Q: A tryptophan in a short helix near the C-terminus marks one side of this site on ammonia monooxygenase from Bacteroidota. The target sequence, possibly a single domain, is: MTKFHEIKEGVFVFHCPGCNEIHIVDSRWTFNENVNTPTISPSLLVRYRHPKGHSNKNPAPLGYSGEYVEEVCHSFIKDGAIQFLPDCTHKMAGTTVDIPDFETLHPDWKDL

The starting design, a 76-residue minibinder, is: QLLDYELFIKPPDEEEDEEKELEINYLYMLLNFAKDIKAAKKKKGGKMSEKEMLKALIKIMEKKGMQTTAFKKKLQ

Here is the predicted structure of the unmutated complex.
């Protein structure tokens, strides 16, 4: 079981259950070096800008000139759990949930 | 504006760094298209340089109609 998956030296990824997206952590954070029960410091601030109503799996047409939106995910990661601050734009704002196993959700990354 | 799907990931109070931001977005796109990247690796016999990985990603994104300007600059 691995919540943080190392993709290269000092760079880790995990699946954020609030965003349902992968987030990246690197040497800018202090990390307890435990991929099963990760703790990092300070907080993690993610902003994601994209065309409204579109995603990497349903992308907007090239040359899109419509509205863009910004999603915010602001959290603390401690002992393998993620505590979402109230300023998150997703449904888990203000809650604390367990970080899922990375390889179970992203099996294609095993040999990448 | 060089990417339509752009992540900004940083600790609080850190200044933004354009080179770091581009690297993060490159990794994010590799993650999003891991299945396609894996298939491209298999066709080439299993190993790809960093430059070959970036070229493969650009091809995948173009097939899906996504903007690749930032990553084409990274190749230079």
């Amino acid at each position: 079981m691995t919540k943080f998956h190392e993709i290269k030296e000092g760079v880790f990824v995990f699946h954020c259950p609030g965003c349902n997206e992968i987030h990246i952590v690197d040497s800018r954070w202090t990390f307890n070096e435990n991929v099963n029960t990760p703790t990092i410091s300070p907080s993690l601030l993610v902003r994601y800008r994209h065309p409204k109503g579109h995603s990497n799996k349903n992308p907007a047409p090239l040359g899109y000139s419509g509205e863009y939106v910004e999603e915010v995910c602001h959290s603390f990661i401690k002992d393998g759990a993620i505590q979402f601050l109230p300023d998150c734009t997703h449904k888990m704002a203000g809650t604390t949930v367990d970080i899922p196993d990375f390889e179970t959700l992203h099996p294609d990354w095993k040999d990448l | 504006q060089l990417l339509d799907y752009e992540l900004f990931i940083k600790p609080p109070d850190e200044e933004e760094d354009e080179e770091k931001e581009l690297e993060i977005n490159y990794l994010y796109m590799l993650l999003n298209f891991a299945k396609d990247i894996k298939a491209a690796k298999k066709k080439k016999g299993g190993k790809m340089s960093e430059k070959e990985m970036l070229k493969a990603l650009i091809k995948i994104m173009e097939k899906k109609g996504m903007q690749t300007t930032a990553f084409k600059k990274k190749l230079q």

How do they fit together?

A: All structures and outcomes here are computed, and none is confirmed by experiment. The binder's strand pairs with target L45, R47 and R49, while its first helix runs across target I7 and I22 toward that tryptophan, W109. Replacements are always in the binder, and the starting design is the first running best.

Q: Binder K35, in the first helix, rests on target D108. Claim: the K35V variant and the running best are predicted to bind about equally. True or false?

A: True, so K35 stays. Valine also rests on target D108, which suggests that the positive charge adds little here.

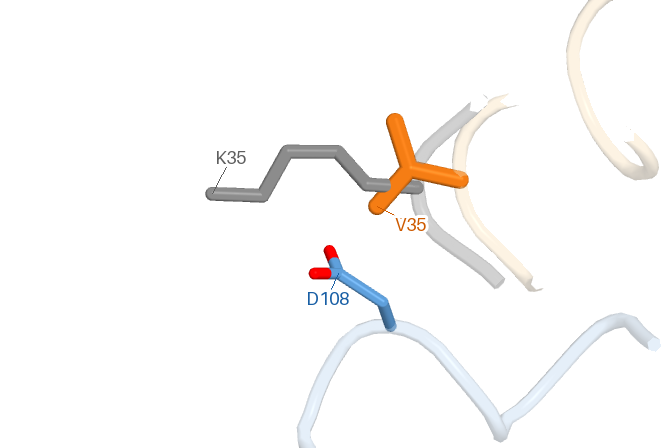
K35V beside target D108, with the old side chain gray, the new one orange and target residues blue. Throughout, dashed lines are the polar contacts of just the one model drawn; the text counts only contacts that most of the models share.

Q: Binder I9, on the strand, lies against target H23, I24, W29 and V46. Is I9V something I'd regret ordering?

A: No, it improves predicted binding and is carried forward. Valine keeps the backbone hydrogen bond to target R28 and touches only W29 and V46 of those four. Binder I24 now meets target I24, and binder K38 forms a salt bridge with target D108. The binder may settle differently, but other contacts disappear, so the cause is unclear.

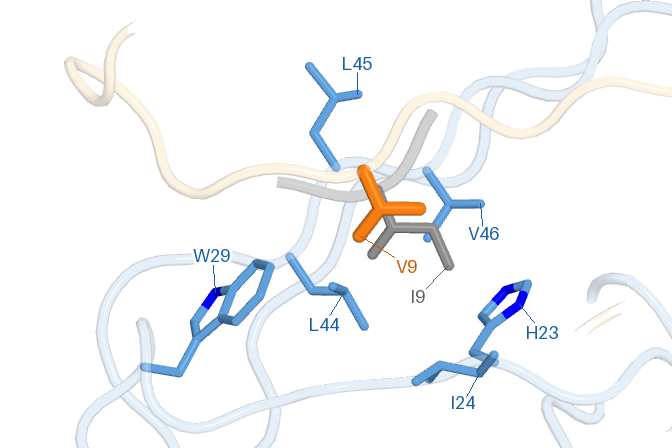
I9V among target H23, I24, W29 and V46.

Q: Binder Y28, in the first helix, hydrogen-bonds to target E21 and leans on target Y48. Would Y28W be considered affinity-maturing?

A: Yes, predicted affinity rises, and W28 joins the running best. Tryptophan contacts target I22, Y48 and N56 and hydrogen-bonds to the I22 backbone. Its larger ring probably fills this space more fully while still offering a donor.

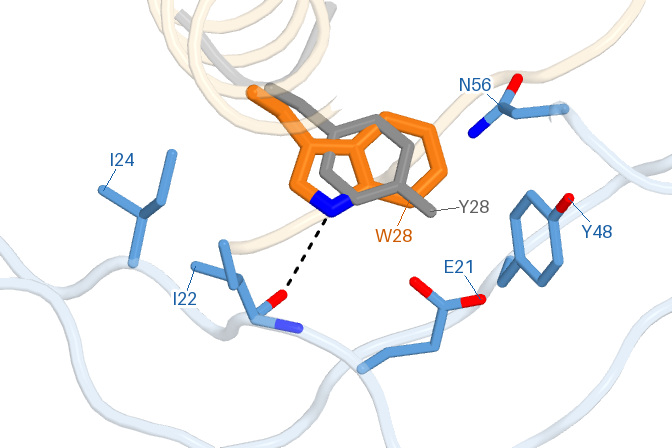
Y28W with target E21, I22, Y48 and N56.

Q: Binder Q1 hydrogen-bonds to target R49, while binder L7, M29 and I37 touch target Y48, N56 and L112, respectively. Rate Q1E/L7V/M29R/I37A: helps, hurts, or neutral?

A: It hurts predicted binding badly and is dropped. The variant cannot be placed reliably on the target, so its contacts are unknown. Shrinking two hydrophobic side chains may cost packing, but no single replacement can be blamed.

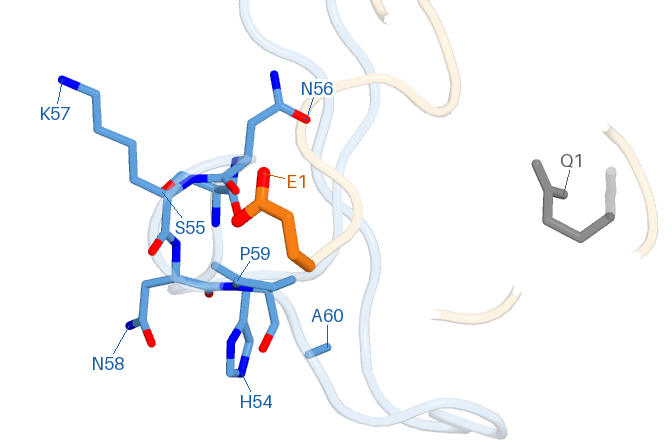
Q1E laid onto the earlier design's pose, near target H54, N56 and P59.

Q: Binder K10 ends the strand, grazing target R28, W29 and L45. In the following loop, P11 sits on target R28, W29 and P42, and P12 on target P42. K64, in the second helix, brushes target P59. Claim: K10W/P11W/P12W/K64F leaves predicted binding about equal. True or false?

A: False; it is predicted to bind far worse and is discarded. No dependable bound arrangement emerges. Three consecutive tryptophans may crowd the loop, and losing two prolines may loosen it.

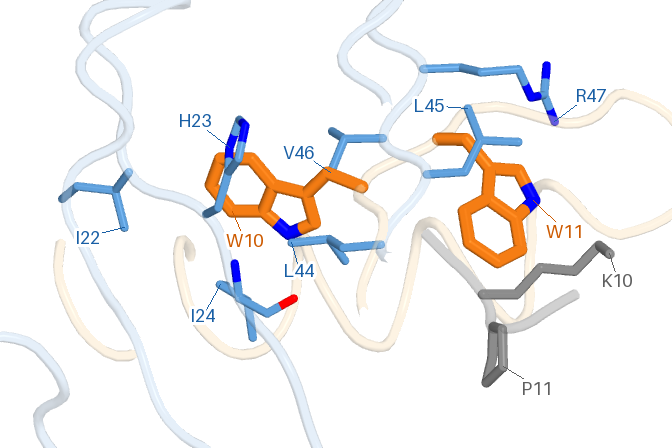
P11W and K10W laid onto the earlier design's pose, near target L44, L45, V46 and R47.

Q: On the binder's strand, L7 touches target Y48, and F8 lies against target R47 and pairs with its backbone. Binder E21 has no steady partner, and Q67 skims target L62. Would I regret ordering L7M/F8V/E21V/Q67N?

A: No, predicted binding improves, and all four are kept. M7 reaches target E21, H23, V46 and Y48. V8 retains just the backbone bond, while V21 and N67 gain no contacts. Flexible methionine fitting into that cluster is a plausible reason, though no variant isolates it.

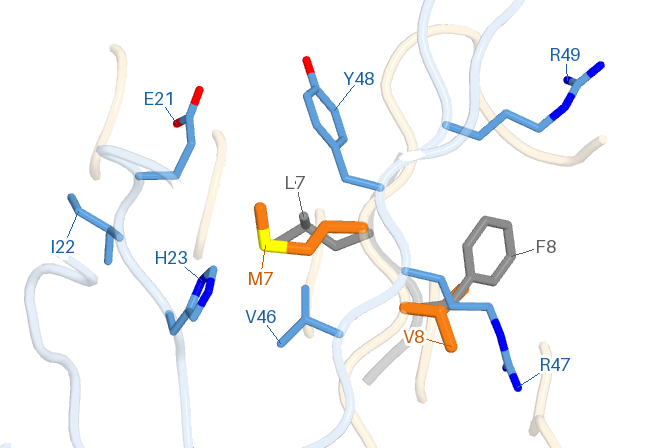
L7M and F8V with target E21, H23, V46, R47 and Y48.

Q: Binder P11 now sits against target R28 and W29. Would P11I count as affinity-maturing?

A: No, computed affinity stays flat, and proline remains. Isoleucine touches both residues and adds target P42. This loop position apparently accepts another moderately sized nonpolar side chain.

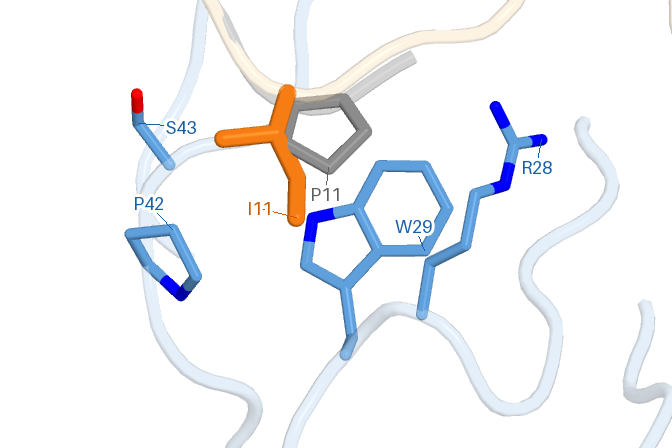
P11I beside target R28, W29 and P42.

Q: Binder V9 touches target V46, E14 grazes target R28, and L27 meets target I7 and K8. W28 contacts target I22, Y48 and N56. Rate V9L/E14H/L27M/W28Y: helps, hurts, or neutral?

A: It hurts modelled binding and is set aside. L9 adds target H23, I24 and L44, H14 settles on target R28, and M27 touches target I7, V11 and I24. Y28 hydrogen-bonds to target E21 but loses tryptophan's packing and backbone bond. Undoing the earlier gain at 28 probably contributes, although the other replacements may too.

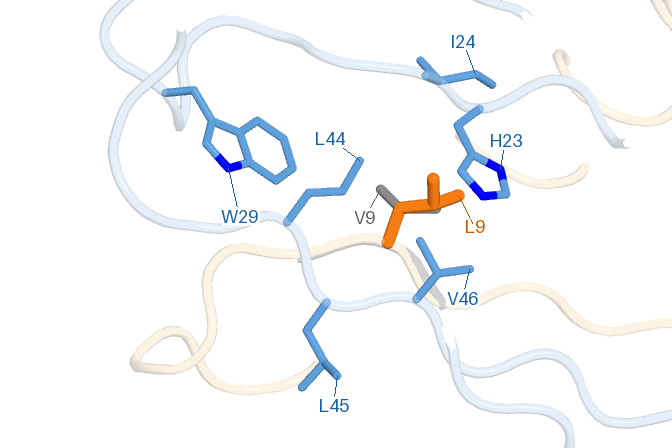
V9L among target H23, I24, L44 and V46.

Q: Binder N32, in the first helix, only just reaches target E21 and N56. Claim: the N32Q variant and the running best are expected to bind about equally. True or false?

A: True, and N32 stays. The longer glutamine hydrogen-bonds to both, but binder W28 trades its bond to the target I22 backbone for one to target E21. The gains and losses may cancel.

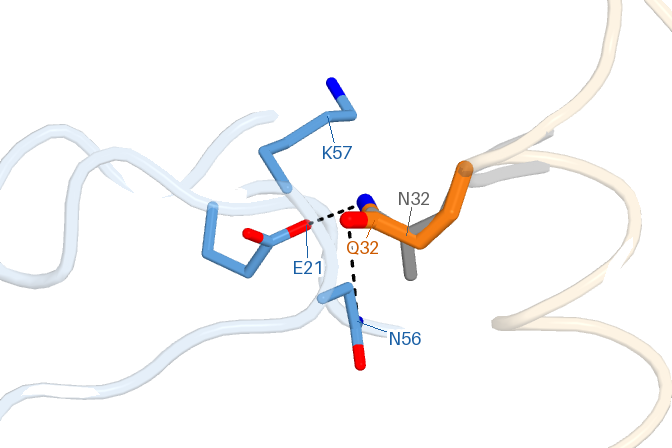
N32Q near target E21 and N56.

Q: Binder V9 rests on target V46, with a backbone bond to target R28. Is restoring isoleucine with V9I something I'd regret?

A: Not really; predicted binding is about unchanged, and valine stays. Isoleucine regains target H23 and I24, while binder M7 loses target H23. Valine's earlier advantage seems to depend on its surroundings, and positions 7 and 9 may now compete for space.

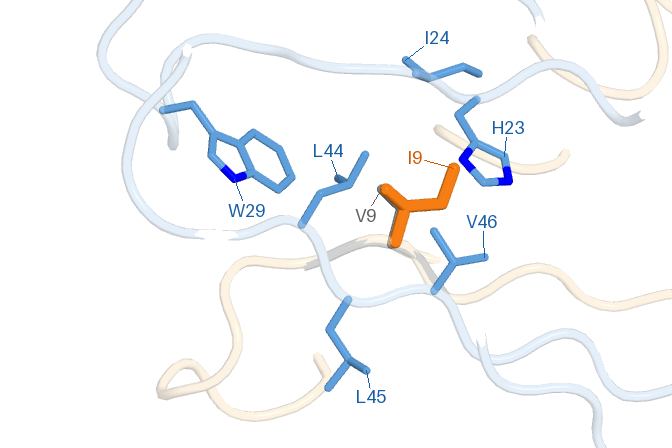
V9I among target H23, I24 and V46.

Q: Binder Q1 now skims target R49, and V8 pairs with the target R47 backbone. In the first helix, L30 touches target L112 and A34 touches target D108. Would Q1F/V8A/L30I/A34V mature affinity?

A: No, it sharply erodes predicted affinity and is not kept. F1 lies on target R49, A8 holds the backbone bond, I30 nearly loses target L112, and V34 adds target W109 and L112. Binder W28 stops packing against target I22. Two beta-branched residues might strain the helix, but the contacts hardly explain so large a drop.

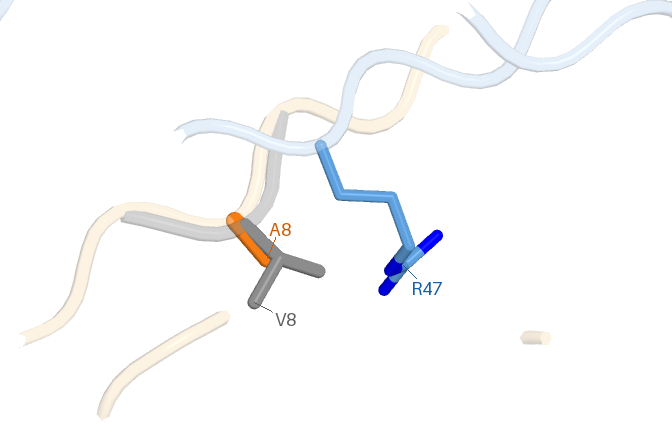
V8A beside target R47.

Q: Binder L27 touches target I7 and K8, L30 touches target L112, and L31 touches target I7, I22 and L112. Loop residue G65 brushes target A60 and L62. Rate L27F/L30A/L31K/G65A: helps, hurts, or neutral?

A: It hurts predicted binding, so the running best stands. F27 adds target I24, A30 scarcely reaches target L112, and A65 stays peripheral. K31 loses target I7, though its gains include a salt bridge to target D108 and a hydrogen bond to target H106. Those polar bonds may not repay the loss of two leucines and the cost of partly burying a charge.

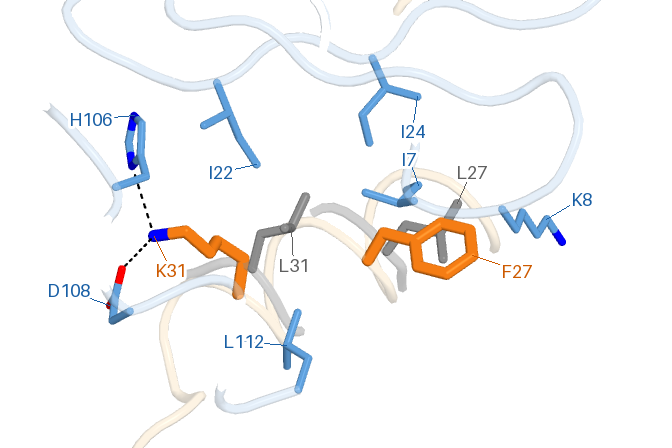
L31K and L27F with target I7, K8, I22, H106 and D108.

Q: Binder Y5, just before the strand, nestles among target H50, P51, H54, S55 and P59 and hydrogen-bonds to the target A60 backbone. Claim: Y5Q leaves predicted binding about equal. True or false?

A: False; the variant is predicted to bind far worse, and Y5 stays. Glutamine keeps only target H50, and binder D4 loses its hydrogen bond to target Y68. This pocket, lined with histidines and prolines, likely needs a broad ring that an amide cannot replace.

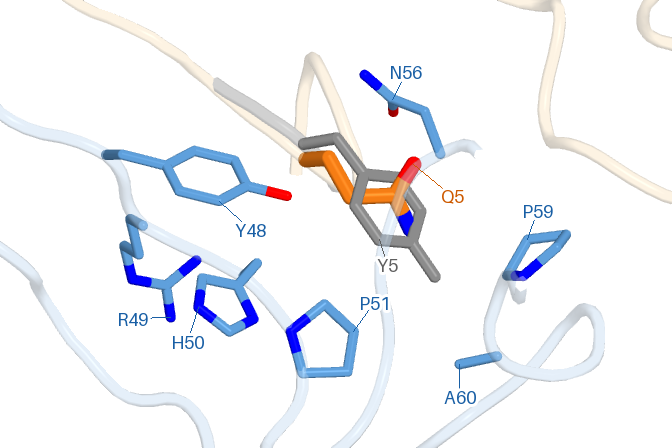
Y5Q with target H50, P51, P59 and A60.

Q: Binder E14, in the loop after the strand, makes only glancing contact with target R28. Would I regret ordering E14P?

A: Probably; computed binding gets much worse, and it is dropped. Proline has no steady target contact, and the interface contacts do not explain the decline. Its constrained backbone may distort the loop.

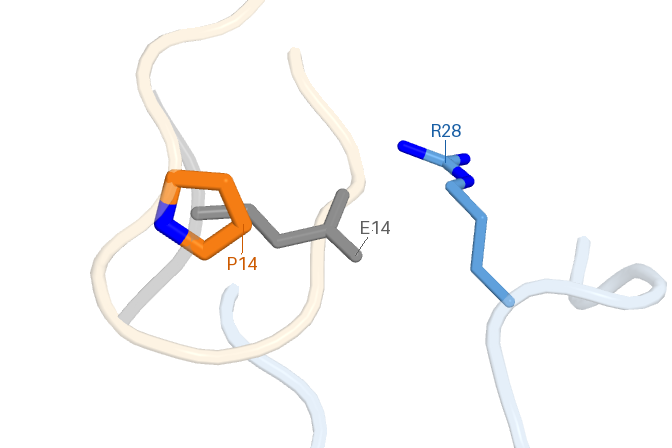
E14P near target R28.

Q: From that same glancing contact with target R28, would E14Y be affinity-maturing?

A: No, predicted affinity stays flat, so E14 remains. Tyrosine lies against target R28 without evident benefit. The negative charge therefore looks dispensable, which supports a backbone explanation for proline's effect.

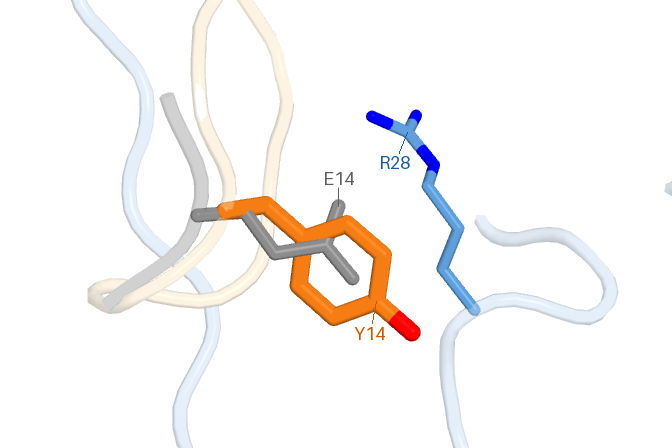
E14Y near target R28.

Q: Binder Y5 fills the pocket around target H50 and P59, and K10 pairs with the target L45 backbone, close to positively charged target R47. Binder I24 touches target I24, and L30 touches target L112. Rate Y5K/K10F/I24M/L30Y: helps, hurts, or neutral?

A: It hurts predicted binding severely and is discarded. K5 forms salt bridges with target E21 and E71 but gives up most of the pocket. F10 loses the backbone pairing, while M24 and Y30 keep their partners. Given Y5Q, losing tyrosine is the likeliest cause, though it is not isolated here.

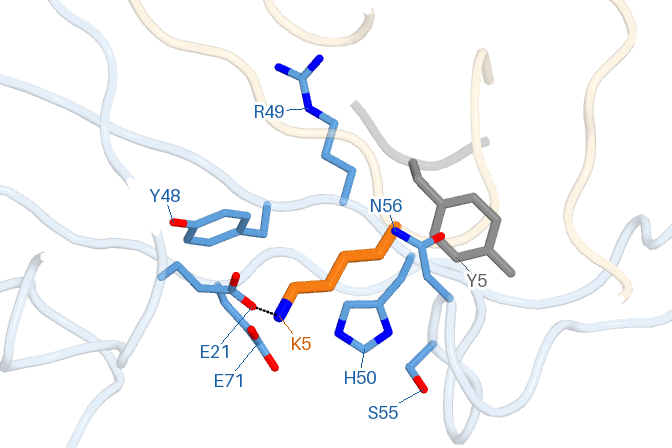
Y5K with target E21, Y48, H50, N56 and E71.

Q: Which design comes out best overall?

A: The one carrying L7M/F8V/I9V/E21V/Y28W/Q67N, which has a confidently modelled interface and is predicted to bind far better than the start: QLLDYEMVVKPPDEEEDEEKVLEINYLWMLLNFAKDIKAAKKKKGGKMSEKEMLKALIKIMEKKGMNTTAFKKKLQ

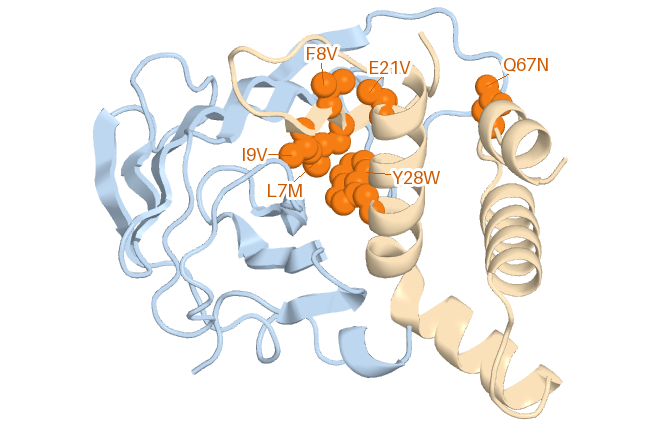
The final complex, with the target pale blue, the binder pale orange and side chains that differ from the start as orange spheres.

Q: What does this target want from a binder?

A: The predictions favor tyrosine at binder position 5, in the pocket around target H50 and P59, followed by a strand whose backbone pairs with target L45, R47 and R49. Methionine fits at 7, although its benefit is not separated from accompanying replacements, and either valine or isoleucine then serves at 9. On the helix, they favor tryptophan at 28 against target I22, Y48 and N56, and appear to prefer leucines at 27, 30 and 31 facing target I7 and L112.

They argue against glutamine or lysine at 5 and proline at 14. With less certainty, since the replacements come in groups, they also disfavor bulky rings across 10 to 12 and a charge at 31. Extra hydrogen bonds and salt bridges do not reliably raise predicted affinity, especially when they come at the expense of packing.